The target is an S1 motif domain-containing protein from a Thorarchaeota archaeon.

Target sequence: MNKTLSGRIASHTLGRFGGKDIRYGFIGLELPSGEHVRAKVDKYTESETFQIGEQVEVDVETLGDTDIWVARKIRKLH

Starting antibody Fv, numbered sequentially along each chain: VH: QVQLVQSGPEVKKPGTSMKISCKASGFTFKGYEFQWVRQARGQRLEWIGWIDIYDGLTNYAQKFQERVTITRDMSTSTAYMELSSLRSEDTAVYYCAATSMTPIPREYWGQGTLVTVSS VL: DIQMTQSPSSLSASVGDRVTITCRASQSVSSDLNWYQQKPGRAPKLLIYAASFLLSGVPSRFSGSGSGTDFTLTISSLQPEDFATYYCQQIHKMPWTFGQGTKLEIK

This is the structural model for those sequences.
């Protein structure tokens, strides 16, 4: 599945592991509907921002045969 | 039926190690992240560490960093937590918990494993 | 580590009462705050994630609010089965620390 979400960054659980080169975590988005969804962030995620409160578009895809949403691009809305 | 079943209670001497299993059934194991949490009698919940089942990445609380190892076995859908150099202060009920890495989480807890460390 | 402080440590209330429990973080955790219910001899049960979103099957009398450092769990009309200890947990930054708990006793 591939789709683009729009929303406000409401939360993130970001960390450093191993050689400190690995981004891990989730970005939490508050959608216009009021729903809160999260997408996994990994080393392939291209992001303009992770700042809480920022309005963004996020391109997501499913990870393999799981129901995990992975953020591929995170873009600021202007 | 979703279930996390932990290994049975253990009685250990100080200085030894213990290893608890947490077997998952009824959900896709690799779609989950696991945390390990302990609770001494009458005390708060204490986070020990975590593992992402998909890629095997781990993180441990600094207090446990030198003594804990968290692993998973994909073929048996089982997570493990091993704690070495046991002390009497490690006496507690140990829990595993699995949280789906889906956009809206679902979370399940094992039944707990009592580990008693005494001389 | 981010420290989580709950208030009160214990309280007694009657069936039908409105109950409020607070949780304060030592630094901002954004909305990365879980609430758990734990009954004696049982594993904790996740009630609320992302500060204010109820998990499926959790009664609507439970609600959560807050962001940043100050968070509240509210039970709008206390029921006999709500006798338990309640914990907050931040999941903003590992280690994912818990509050000390609030024991709710039914009068």

All structures and binding effects here are predictions, not measurements, and may be mistaken.

## Variant 1: positions 50 and 91

The substitutions are W to Y at heavy-chain position 50, which lies against target F17 and Y24, and I to V at light-chain position 91, which grazes target T13. The variant ranks about level, and the starting sequence remains the working design. Y50 retains F17 but loses Y24, and V91 still grazes T13. Elsewhere, added packing may offset lost polar contacts.

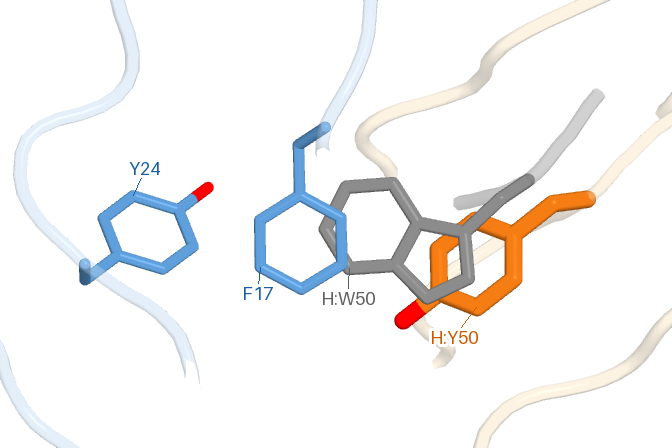
W to Y at heavy-chain position 50 near target F17 and Y24, with the old side chain gray, the new one orange and target residues blue. These views use one predicted model apiece and draw its polar contacts as dashes; only those that persist from model to model count as bonds in the text.

## Variant 2: positions 103 and 104

Heavy-chain CDR-H3 receives P to L at position 103 and I to N at position 104. P103 contacts target V37 and W69 and forms a backbone hydrogen bond with R38, while I104 brushes E35 and H36. The predicted loss is large, with no reliable binding mode. Removing proline's rigidity may disturb the backbone pairing, although N104 could also contribute.

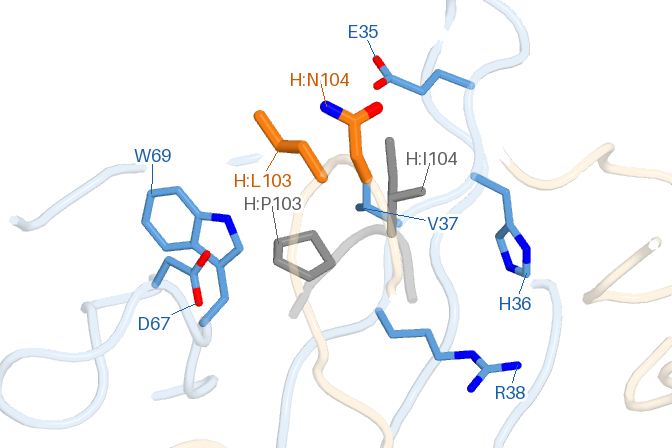
Heavy-chain L103 and N104 with target E35, H36, V37, R38 and W69.

## Variant 3: positions 50 and 103

The heavy chain takes W to F at position 50, beside target F17 and Y24, and P to Y at position 103, beside V37, R38 and W69. This variant ranks far lower, and its placement is uncertain. Since variant 1 tolerates a smaller aromatic at 50, suspicion falls on the proline's replacement.

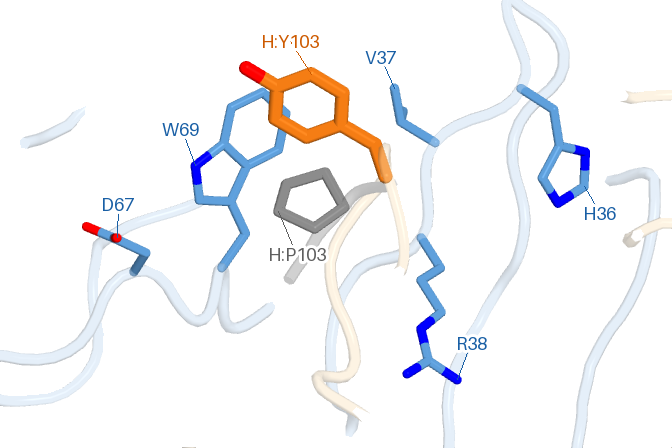
Heavy-chain Y103, overlaid on the earlier pose, with target V37, R38 and W69.

## Variant 4: positions 100 and 91

S to R at heavy-chain position 100 accompanies I to H at light-chain position 91. S100 hydrogen-bonds through its backbone to target R38, and I91 lightly touches T13. Predicted affinity falls sharply, and no dependable complex emerges. Arginine may crowd and repel R38, but the histidine's role cannot be separated.

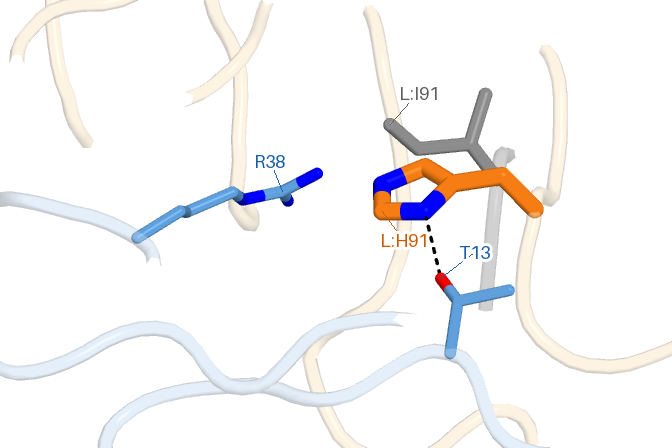
Light-chain H91 with target T13 and R38.

## Variant 5: positions 100 and 103

The heavy-chain substitutions are S to T at position 100 and P to S at position 103, both backbone partners of target R38. The variant greatly underperforms in silico and lacks a credible pose. Serine is small, so excess bulk at 103 is an unlikely common explanation; loss of loop shape fits better, though T100 may contribute.

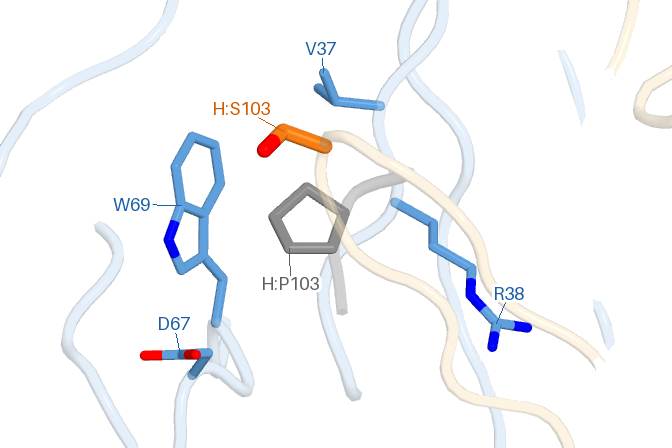
Heavy-chain S103, overlaid on the earlier pose, with target V37, R38 and W69.

## Variant 6: positions 30 and 105

The heavy chain receives K to H at position 30 and P to E at position 105. K30 forms a salt bridge with target D65 and touches T66, while P105 skims R38. The modelled interaction gets much weaker, leaving the orientation unresolved. Shorter, mostly neutral histidine probably cannot sustain the bridge, and glutamate may suit position 105 poorly despite the nearby arginine.

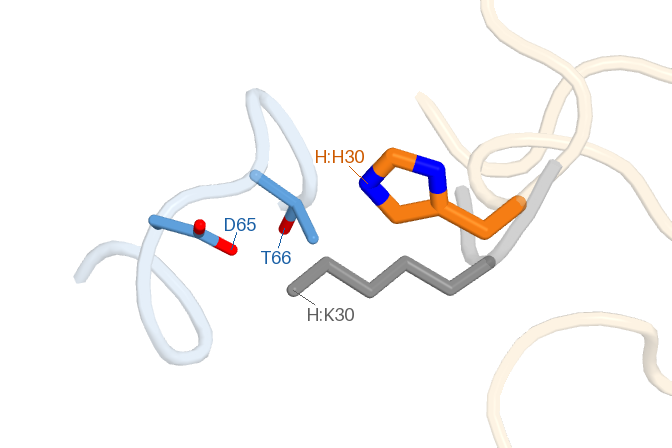
Heavy-chain H30 with target D65 and T66.

## Variant 7: positions 31 and 49

The light-chain substitutions are S to E at position 31, whose backbone bonds to that of target A10, and Y to T at framework position 49, which grazes H36. The variant ranks lower. E31 gains a salt bridge with target R8 and touches A10 without the backbone bond, while T49 makes no lasting contact. An exposed ion pair may be insufficient compensation.

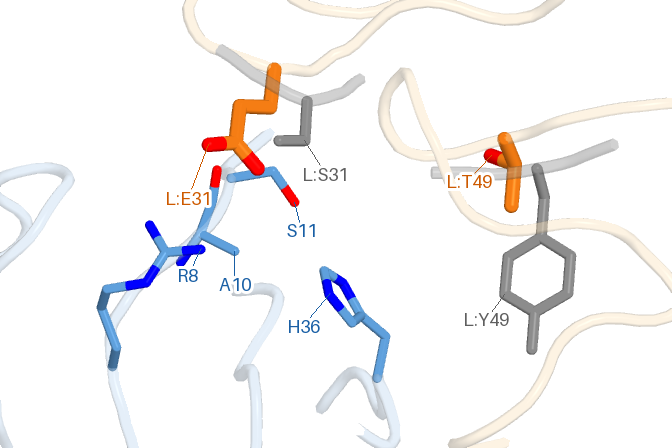
Light-chain E31 and T49 with target R8, A10 and H36.

## Variant 8: positions 30 and 50

The light chain takes S to M at position 30, against target S11 and I52, and A to D at position 50, against H36. A large predicted loss follows, without a trustworthy pose. Methionine may overfill its site, or aspartate may bury a charge.

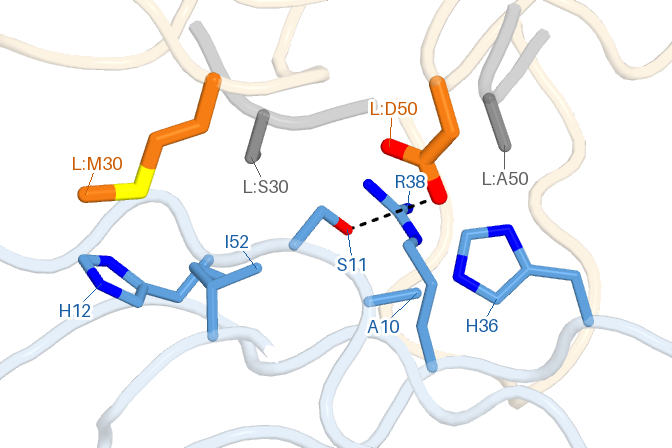
Light-chain M30 and D50 with target S11, H36 and I52.

## Variant 9: positions 102 and 103

The heavy-chain substitutions are T to V at position 102 and P to V at position 103. Both original backbones bond to target R38; T102 also contacts D67, and P103 contacts V37 and W69. Predicted affinity drops steeply, with no settled binding mode. Every replacement of P103 accompanies such a loss, suggesting a need for proline's geometry, although none is tested alone.

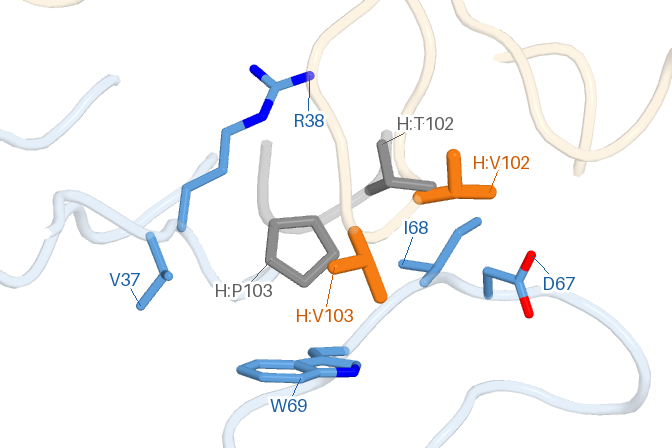
Heavy-chain V102 and V103, overlaid on the earlier pose, with target V37, R38, D67 and W69.

## Variant 10: positions 32 and 92

The light chain receives D to Y at position 32 and H to S at position 92. Both original residues hydrogen-bond to the target H12 backbone, and D32 also bonds to S11. The variant ranks far lower and cannot be placed reliably. Bulky tyrosine and short serine probably fit this polar strand poorly.

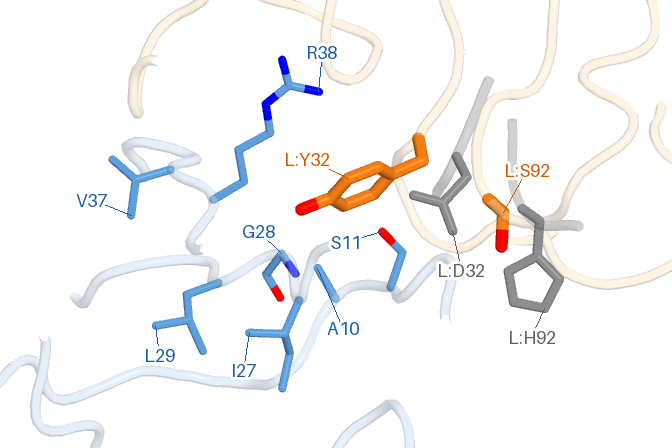
Light-chain Y32 and S92 with target A10, S11, V37 and R38.

## Variant 11: positions 55 and 31

D to N at heavy-chain position 55, which has no persistent target contact, accompanies S to K at light-chain position 31, the backbone partner of target A10. The variant outperforms the working design in silico and replaces it. N55 grazes target Y24 and K40, and K31 grazes A10 and S11. These faint contacts do not explain the gain.

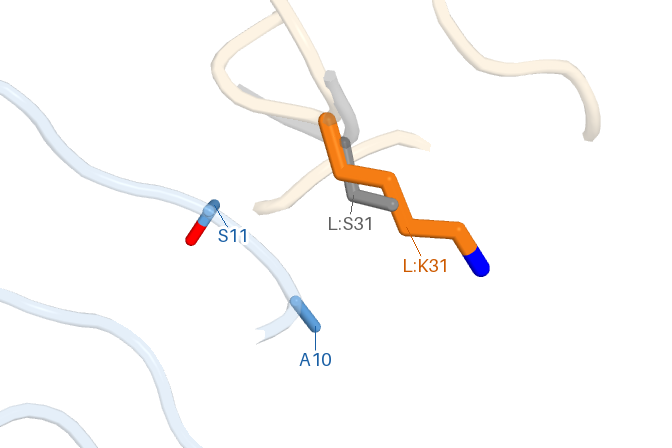
Light-chain K31 with target A10 and S11.

## Variant 12: positions 31 and 105

The heavy-chain substitutions are G to E at position 31, which brushes target T66 and I68, and P to I at position 105, which brushes R38. Predicted affinity rises, and both carry forward. E31 lies against target T66, D67 and I68 and hydrogen-bonds to the D67 backbone, while I105 rests against R38. The added packing plausibly outweighs repulsion between E31 and D67 and the loss of hydrogen bonds from heavy-chain D52 and T102.

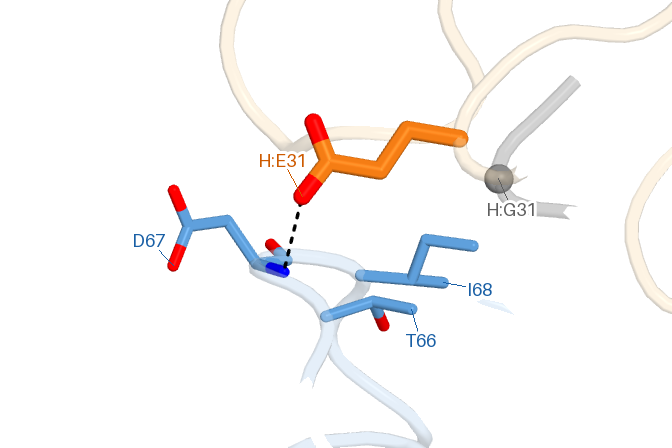
Heavy-chain E31 with target T66, D67 and I68.

## Variant 13: positions 99 and 95

T to V at heavy-chain position 99, in slight contact with target R38, accompanies P to T at light-chain position 95, which makes no stable target contact. The modelled interaction gets stronger, and this becomes the working design. Neither position gains contacts, but heavy-chain D52 and L57 re-engage target Y24, suggesting an indirect adjustment of the loops.

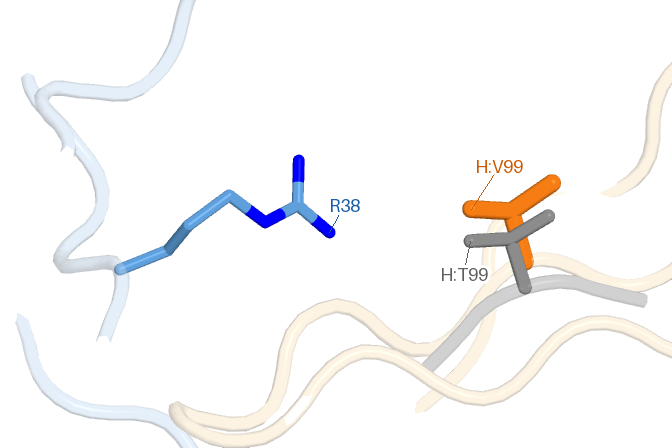
Heavy-chain V99 with target R38.

## Variant 14: positions 31 and 33

The heavy chain takes E to G at position 31 and E to D at position 33. E31 contacts target T66 and I68 and bonds to the D67 backbone, while E33 now grazes Y24 and F26. The result is a large predicted loss. G31 only skims T66 and I68, and D33 skims F26 and K40. Heavy-chain W50 and N59 lose target F17, and S100 loses its bond to R38, so the pair probably unsettles the wider interface.

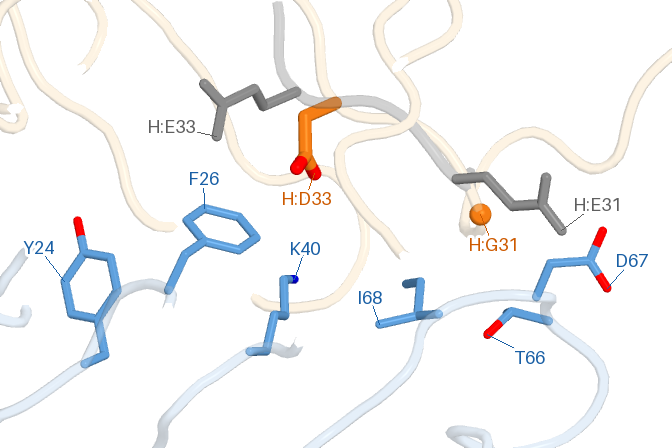
Heavy-chain G31 and D33 with target F26, K40, T66, D67 and I68.

## Variant 15: positions 105 and 94

I to L at heavy-chain position 105, against target R38, accompanies M to Y at light-chain position 94, now against T13, Y24, G25 and F26. Predicted affinity is essentially unchanged, and the working design stays. L105 retains R38, while Y94 exchanges F26 for F17. Similar nonpolar coverage may explain the tie, despite added hydrogen bonds elsewhere.

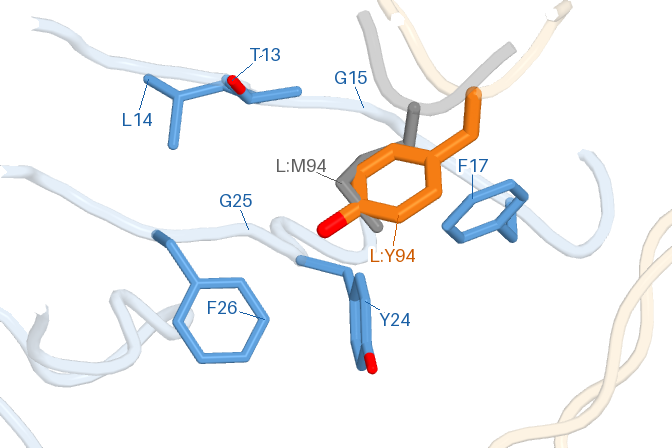
Light-chain Y94 with target T13, F17, Y24, G25 and F26.

## Final design and target preferences

Variant 13 is the best overall, ranking far above the start with a confidently modelled interface. It carries heavy-chain E31, N55, V99 and I105, and light-chain K31 and T95.

Final sequence: VH: QVQLVQSGPEVKKPGTSMKISCKASGFTFKEYEFQWVRQARGQRLEWIGWIDIYNGLTNYAQKFQERVTITRDMSTSTAYMELSSLRSEDTAVYYCAAVSMTPIIREYWGQGTLVTVSS VL: DIQMTQSPSSLSASVGDRVTITCRASQSVSKDLNWYQQKPGRAPKLLIYAASFLLSGVPSRFSGSGSGTDFTLTISSLQPEDFATYYCQQIHKMTWTFGQGTKLEIK

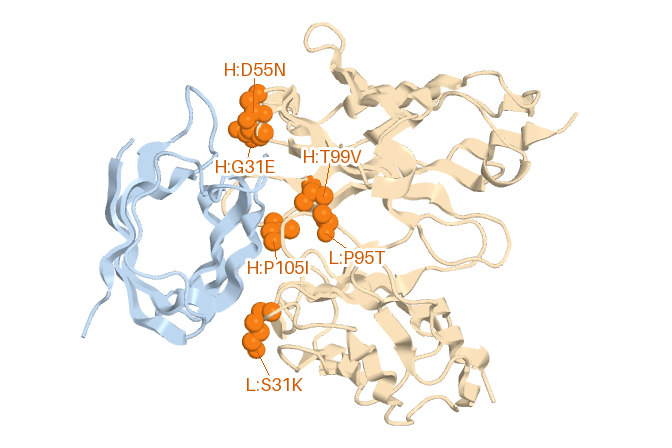
The final complex, with the target pale blue, the binder pale orange and side chains that differ from the start as orange spheres.

The predictions favor a CDR-H3 that pairs with target R38, using heavy-chain P103 against V37 and W69, small S100, and isoleucine or leucine at 105. The target's D65–I68 loop suits a positive residue at heavy-chain 30 and a hydrogen-bond acceptor such as glutamate at 31, while target K40 pairs with heavy-chain D52. The aromatic patch of target F17, Y24 and F26 suits an aromatic at heavy-chain 50, nonpolar heavy-chain L57 and M101, and methionine or tyrosine at light-chain 94. Near target T13 and H36, the models favor keeping light-chain D32, A50 and Y49.

Because substitutions come in pairs, individual effects remain inferred. The predictions argue against replacing heavy-chain P103, placing arginine at heavy-chain 100, shortening heavy-chain E31 and E33 together, or adding bulk at light-chain 30 and 32.